The surface of this archaeal rubredoxin posed a mixed chemical problem. Strands and loops presented exposed backbone groups, while the neighboring helices presented nonpolar side chains interspersed with lysines and arginines. A binder had to cover the nonpolar surface while accommodating the charges and hydrogen-bonding groups around it.

The target sequence was: MVLYQCQNCGYVSDYAVTVCPKCGSKNIKKFSGKEEKLIKKSRKTNYLHMKLTRFLVKIKKYAENGVKENLDPACVKIFKEVEHNCYESYQKIVAELQTHMKGKKWG

The starting design, an 80-residue helical minibinder, was: SAEEFLERLEKLSPPELLAAAMSYGEMQRLLFLFLVDVDDVDGFIAEVEEIFRKAAAKLPPEQRRRVEKFLAYIVRFLRD

Folding the sequences together gives this model.
Amino acid sequence: MVLYQCQNCGYVSDYAVTVCPKCGSKNIKKFSGKEEKLIKKSRKTNYLHMKLTRFLVKIKKYAENGVKENLDPACVKIFKEVEHNCYESYQKIVAELQTHMKGKKWG
Amino acid sequence: SAEEFLERLEKLSPPELLAAAMSYGEMQRLLFLFLVDVDDVDGFIAEVEEIFRKAAAKLPPEQRRRVEKFLAYIVRFLRD
């Protein structure tokens, strides 16, 4: 299927449209075959990034609870390290997905 | 947040929901913005299913299937 983009608001349709259903603009452009291929190829990668953010949020919550339990310094150290690693990974994924949204790896 | 997503969905007409379902990028953007941190998965899915069912019933079969695929995508994201 050919992808179509509203030039006013950036809405990308998987189906032919003459009027953007999001903003009402008639300024609709087909993607080139190369652009379309990259966008469709990126969809699985973007999904995996999003699933990772969901899992990282949950893991981070458990680590935070482990810190609050405060059983001993060794456990607290491990929980804090896991919490930090989850936050760092989360931030890297958010930054990467933001670049995908700006750079034709999203649609 | 999950609450913001439900609020948005309740305000959508059936054609507006279809517009989201016709756009893979819009579906993924909504998942990213609102659904990463859903705690009560089963309760949230039940609310979303009801909204989708009501809107899909007002659409022709071809369009209904597209909206149902969007719902299935949400469920998969939350449960997998």
């Amino acid at each position: 299927m050919v992808l179509y983009q509203c030039q006013n608001c950036g809405y990308v349709s998987d189906y032919a449209v003459t009027v953007c259903p999001k903003c009402g603009s008639k300024n609709i452009k087909k993607f080139s075959g190369k652009e379309e291929k990259l966008i469709k190829k990126s969809r699985k990668t973007n999904y995996l990034h999003m699933k990772l953010t969901r899992f990282l949020v949950k893991i981070k919550k458990y680590a935070e609870n482990g810190v609050k339990e405060n059983l001993d310094p060794a456990c607290v150290k491990i929980f804090k390290e896991v919490e930090h690693n989850c936050y760092e990974s989360y931030q890297k994924i958010v930054a990467e997905l933001q670049t995908h949204m700006k750079g034709k790896k999203w649609g | 947040s999950a609450e913001e997503f439900l609020e948005r969905l309740e305000k959508l007409s059936p054609p507006e929901l279809l517009a989201a379902a016709m756009s893979y990028g819009e579906m993924q953007r909504l998942l990213f913005l609102f659904l990463v941190d859903v705690d009560d998965v089963d309760g949230f899915i039940a609310e979303v299913e009801e909204i989708f069912r009501k809107a899909a019933a007002k659409l022709p079969p071809e369009q209904r299937r597209r909206v149902e695929k969007f719902l299935a995508y949400i469920v998969r994201f939350l449960r997998d």

All structures and changes in binding described here were computed, and none was measured. Each variant carried one mutation and was compared with the incumbent, the best design up to that point.

## Phe77Ile

Phe77, in the binder's fifth helix, lay against target residues Tyr47, Met50, Lys51 and Arg54, with a backbone hydrogen bond to Lys51. In the Phe77Ile variant, predicted recognition of the target was far poorer than in the incumbent. Isoleucine retained the hydrogen bond but packed only against Tyr47, and binder Phe32 lost contact with Met50. The shorter, branched side chain apparently could not span the surface that the ring had covered.

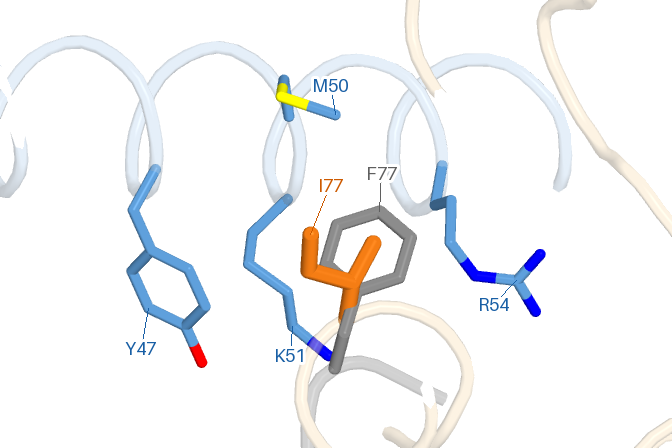
Phe77Ile beside target Tyr47, Met50, Lys51 and Arg54, with the old side chain gray, the new one orange and target residues blue. Dashes in these pictures mark polar contacts in a single prediction; the discussion ignores those that don't recur across predictions.

## Ala19Ile

Ala19, in the binder's second helix, touched target Pro21 and made a backbone hydrogen bond to Tyr11. Computed against the incumbent, Ala19Ile left binding essentially flat. Isoleucine kept these interactions and added packing against target Tyr11 and Lys22. There was evidently room for a larger residue, but the added contact brought no clear benefit, and alanine stayed.

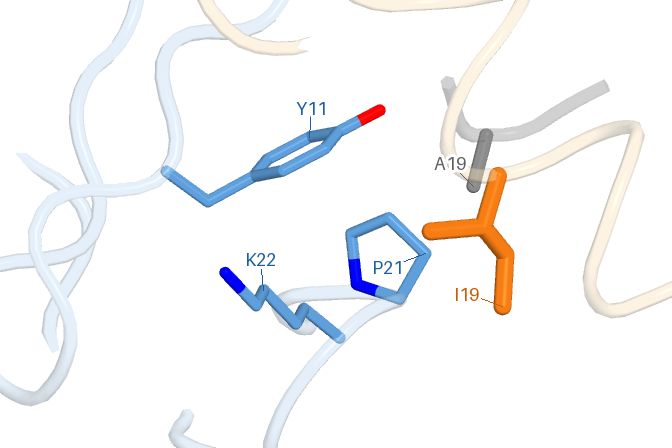
Ala19Ile with target Tyr11, Pro21 and Lys22.

## Phe77Met

Methionine, which is long and flexible, replaced the binder ring that rested on target Tyr47, Met50, Lys51 and Arg54. With Phe77Met applied, the hold on the target was expected to weaken. Methionine reached all the same residues, and new backbone hydrogen bonds formed from it to Arg54 and from binder Arg76 and Arg79 to Lys51. These contacts did not explain the decline, although a flexible chain might have fitted less snugly than a flat, rigid ring.

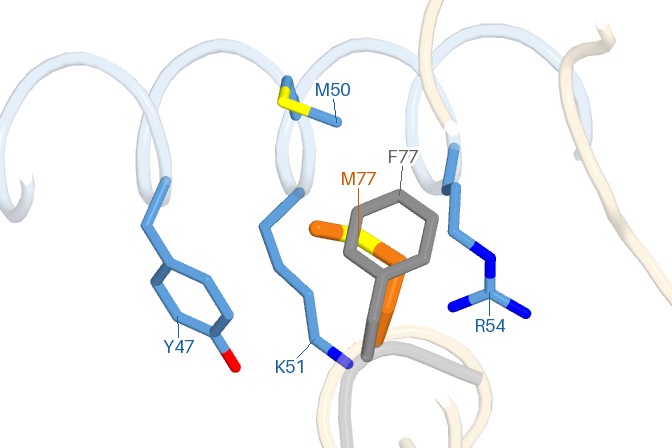
Phe77Met with target Tyr47, Met50, Lys51 and Arg54.

## Arg76Ile

Arg76, also in the binder's fifth helix, only grazed target Tyr47 and Lys51. The predicted outcome of Arg76Ile for engagement of the target was no appreciable change. Isoleucine was just as peripheral, which probably explained why losing a positive charge mattered so little. The mutation was not retained.

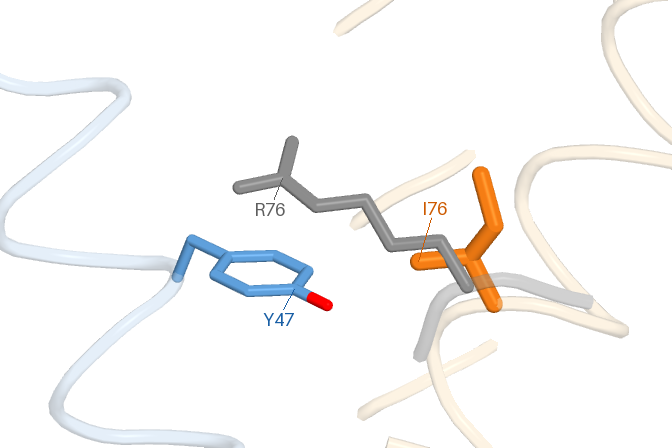
Arg76Ile near target Tyr47.

## Phe32Arg

Phe32, in the binder's third helix, occupied a nonpolar patch formed by target Met50, Val94, Leu97 and Met101. Computationally, the binder carrying Phe32Arg bound far less favorably than the incumbent. The variant could not be placed reliably on the target, so its contacts were unknown. A likely cause was the cost of stripping water from a charged group in a patch that offered no compensating partner.

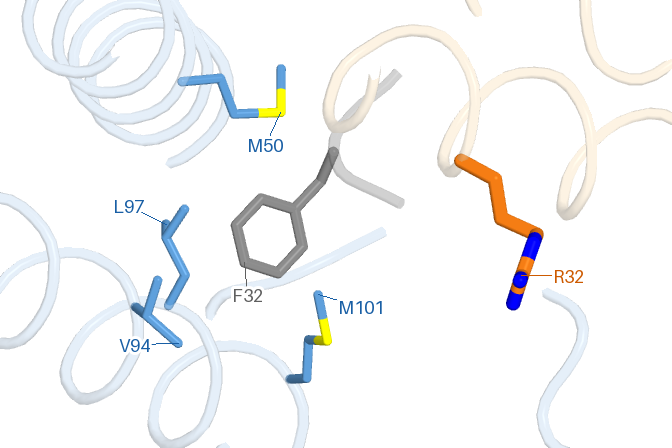
Phe32Arg, superimposed on the incumbent's pose, with target Met50, Val94, Leu97 and Met101.

## Ala19Pro

Proline took the place of binder Ala19, the helical residue that contacted target Tyr11 and Pro21. In the Ala19Pro variant, modelled recognition fell below that of the incumbent. The local contacts survived, but binder Met22 lost its backbone hydrogen bond to target Asp14, and the more distant Asp37 lost both its packing on target Val57 and its salt bridge to Lys61. Since isoleucine had been tolerated, size was an unlikely cause. Proline's constrained backbone may instead have disturbed the helix and shifted the binder.

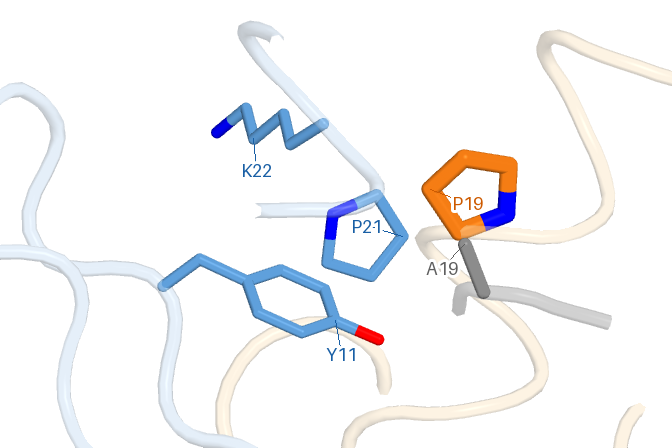
Ala19Pro with target Tyr11, Pro21 and Lys22.

## Gly25Leu

Gly25, in the binder's third helix, formed backbone hydrogen bonds with Trp106 and Gly107 at the target's C-terminus. The computed effect of Gly25Leu on binding was strongly negative. Leucine packed against target Val12, Trp106 and Gly107, but the glycine's hydrogen bonds disappeared. New contacts from binder Tyr24 to Gly107 and from Leu35 to Arg54 did not compensate. The absence of a side chain had probably allowed the two backbones to approach closely.

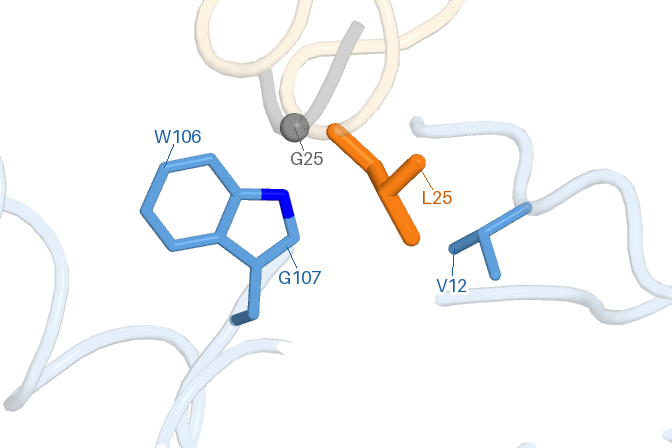
Gly25Leu with target Val12, Trp106 and Gly107.

## Glu26Asp

The next residue of the binder, Glu26, formed a salt bridge with target Lys22. When Glu26Asp shortened it by a methylene group, binding was predicted to strengthen. Aspartate made the same salt bridge, so the contacts alone did not account for the gain. A shorter side chain may have given up less conformational freedom on binding. This variant became the incumbent.

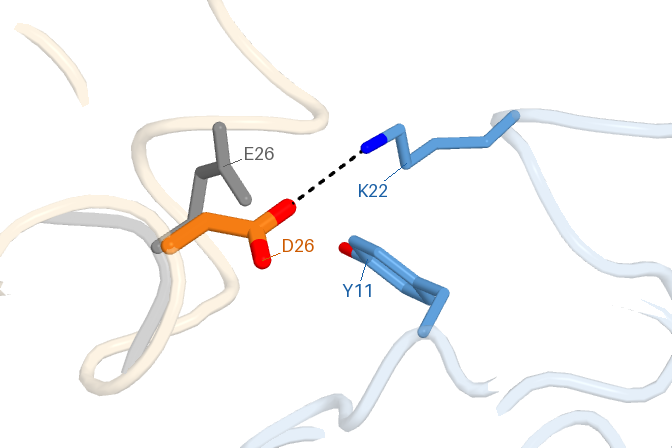
Glu26Asp with target Tyr11 and Lys22.

## Phe32Glu

Glutamate introduced a negative charge where binder Phe32 met target Met50, Val94, Leu97 and Met101. The modelled outcome of Phe32Glu was a large loss of engagement. As with arginine, no dependable arrangement of the complex emerged. The similar effect of opposite charges suggested that this patch needed a nonpolar partner.

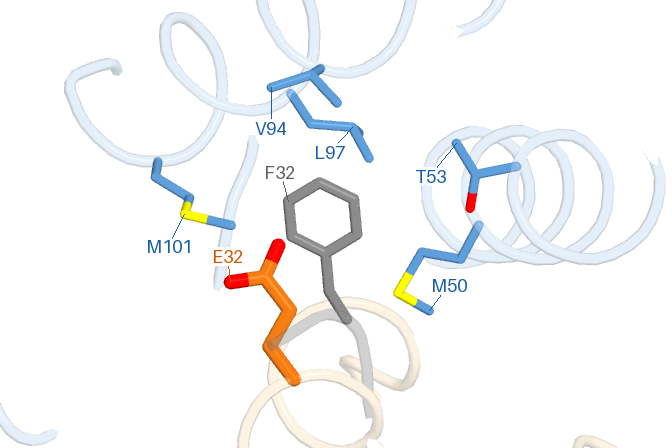
Phe32Glu, superimposed on the incumbent's pose, with target Met50, Thr53, Val94, Leu97 and Met101.

## Met22Leu

Met22, at the end of the binder's second helix, packed against target Tyr15 and shared a backbone hydrogen bond with Asp14. By computation, the binder carrying Met22Leu compared unfavorably with the incumbent. Leucine still touched Tyr15, but the bond to Asp14 was lost, as was a backbone bond that binder Tyr24 made to Asp14 in the incumbent. Binder Arg66 also left Tyr15, while Asp26 gained contact with target Tyr11. The branched side chain may have held this segment away from the target loop.

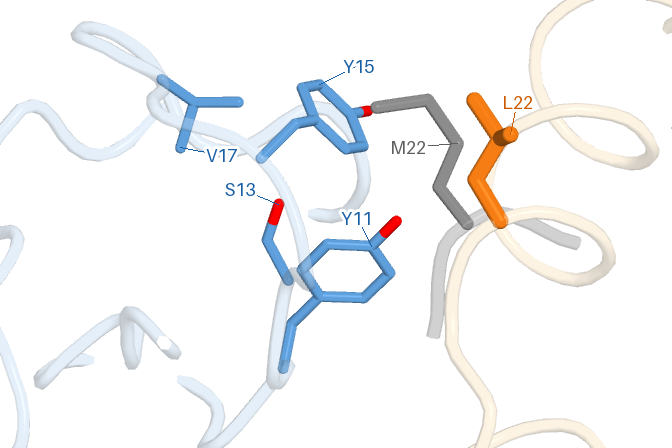
Met22Leu with target Tyr11, Ser13, Tyr15 and Val17.

## Met22Ile

Isoleucine, which branches closer to the backbone, was next substituted for the binder methionine adjoining target Asp14 and Tyr15. In the Met22Ile variant, predicted recognition was poorer than in the incumbent. Packing on Tyr15 persisted, but binder residues 22 and 24 again lost their hydrogen bonds to Asp14. Together, these variants suggested that an unbranched side chain helped the backbone settle into position.

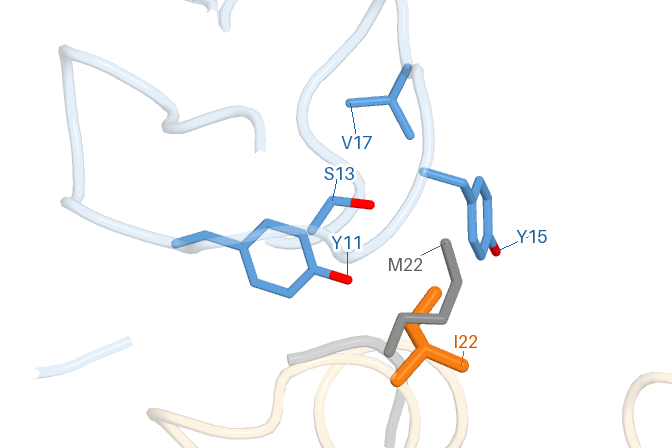
Met22Ile with target Tyr11, Ser13, Tyr15 and Val17.

## Asp26Val

Binder Asp26 was paired with target Lys22, and valine offered similar size without the charge. Computed against the incumbent, Asp26Val was about neutral for binding. The salt bridge vanished, and valine packed against target Tyr11 instead. Nonpolar contact apparently made up for the lost ion pair. Aspartate remained in the incumbent.

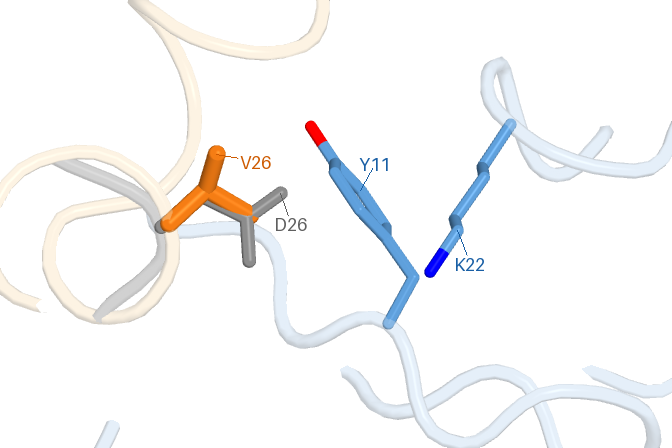
Asp26Val with target Tyr11 and Lys22.

## Phe77Leu

Leucine was substituted for binder Phe77, which spanned target Tyr47, Met50, Lys51 and Arg54. With Phe77Leu applied, association with the target was expected to weaken greatly. Leucine no longer reached Arg54. Binder Arg76 and Arg79 gained backbone hydrogen bonds to Lys51, but Val36 lost its packing on Arg54, Asp37 its packing on Val57, and Tyr24 its bond to Asp14. Methionine, the only replacement to reach Arg54, had suffered least, so both reach and ring shape probably mattered.

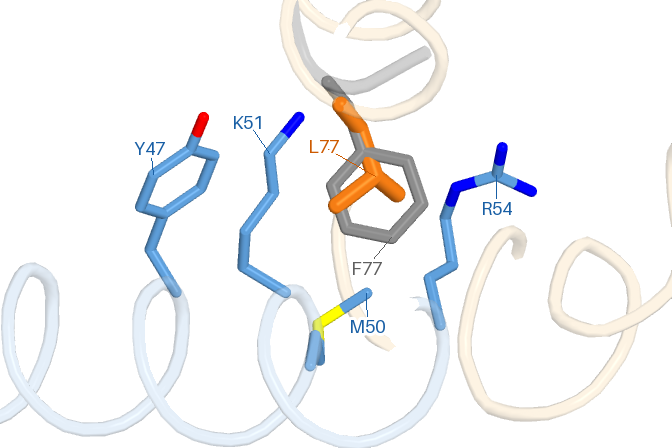
Phe77Leu with target Tyr47, Met50, Lys51 and Arg54.

## Tyr24Glu

Tyr24, at the start of the binder's third helix, packed against target Arg43 and made a backbone hydrogen bond to Asp14. The predicted outcome of Tyr24Glu for engagement was an improvement. Glutamate preserved both interactions and added a salt bridge to Arg43, while binder Asp26 came to rest against target Tyr11. The new carboxylate also lay near the negative charge of Asp14, but the attraction to Arg43 apparently outweighed that repulsion. This variant, which also carried Glu26Asp, became the incumbent.

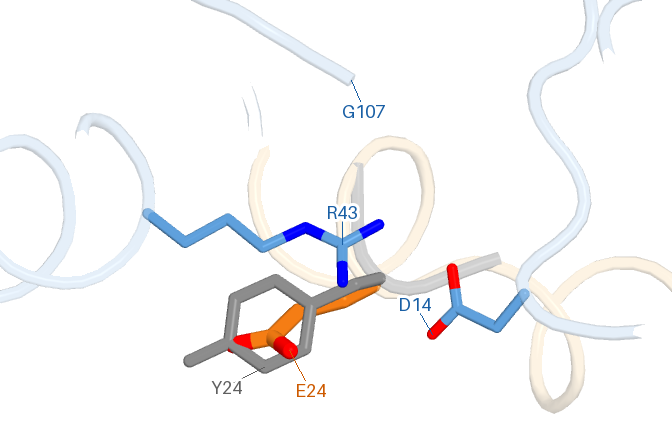
Tyr24Glu with target Asp14, Arg43 and Gly107.

## Asp26Gly

Binder Asp26 now both touched target Tyr11 and formed a salt bridge with Lys22. Computationally, the binder carrying Asp26Gly bound less favorably than the incumbent. Glycine made no lasting contact with the target. Unlike valine, it supplied nothing in exchange for the salt bridge, and its flexibility may also have loosened the helix.

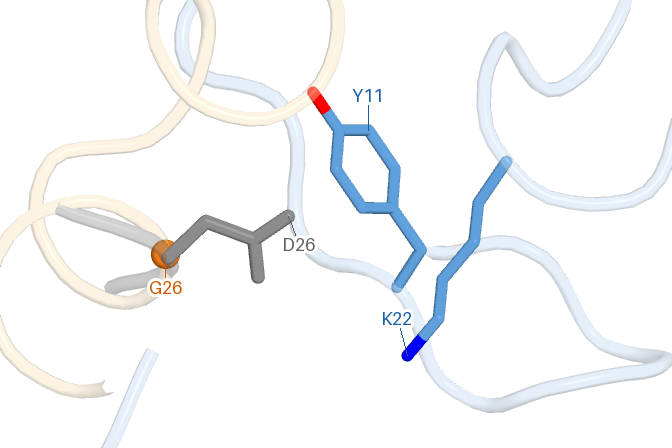
Asp26Gly with target Tyr11 and Lys22.

## Leu31Ile

Leu31, in the binder's third helix, packed against target Met50. In the Leu31Ile variant, modelled recognition was about equal to that of the incumbent. Isoleucine maintained the contact, suggesting that either branching pattern suited this position. Leucine was kept.

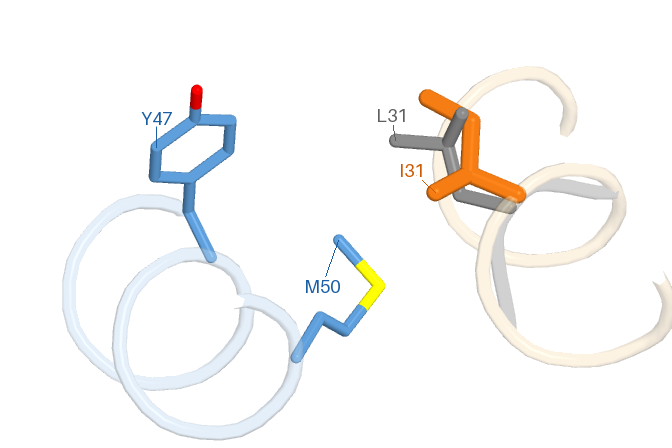
Leu31Ile with target Tyr47 and Met50.

## What the predictions favored

The best design carried Glu26Asp and Tyr24Glu. It was predicted to bind better than the starting design, and its interface was modelled with confidence.

Its sequence was: SAEEFLERLEKLSPPELLAAAMSEGDMQRLLFLFLVDVDDVDGFIAEVEEIFRKAAAKLPPEQRRRVEKFLAYIVRFLRD

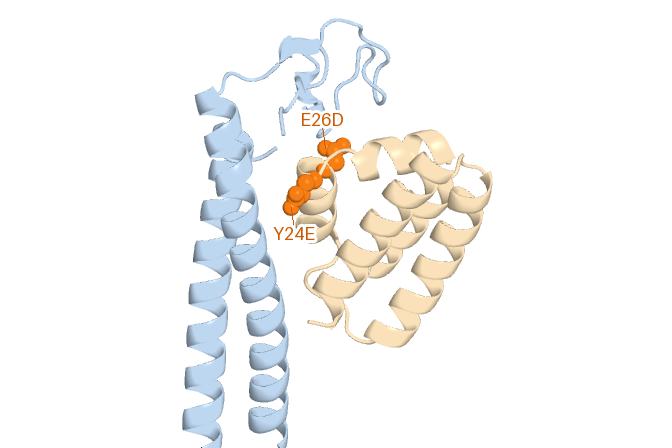
The final complex, with the target pale blue, the binder pale orange and the side chains at positions 24 and 26 as orange spheres.

The predictions favored phenylalanine at binder position 32, against target Met50, Val94, Leu97 and Met101, and at position 77, across Tyr47, Met50, Lys51 and Arg54. They favored Gly25 and the unbranched Met22, which appeared to permit backbone hydrogen bonding to the target's C-terminus and to Asp14, respectively. Glutamate at binder position 24 complemented target Arg43, while position 26 did best with a short side chain that engaged target Lys22 or Tyr11. The binder's loop from Val36 to Asp39 also contacted the target around Arg54 and Lys61, but was never varied.

Binder positions 19, 31 and 76 accepted isoleucine without benefit. The changes to avoid, according to the predictions, were a charge at 32, an aliphatic replacement at 77, bulk at 25, branching at 22, proline at 19 and removal of the side chain at 26.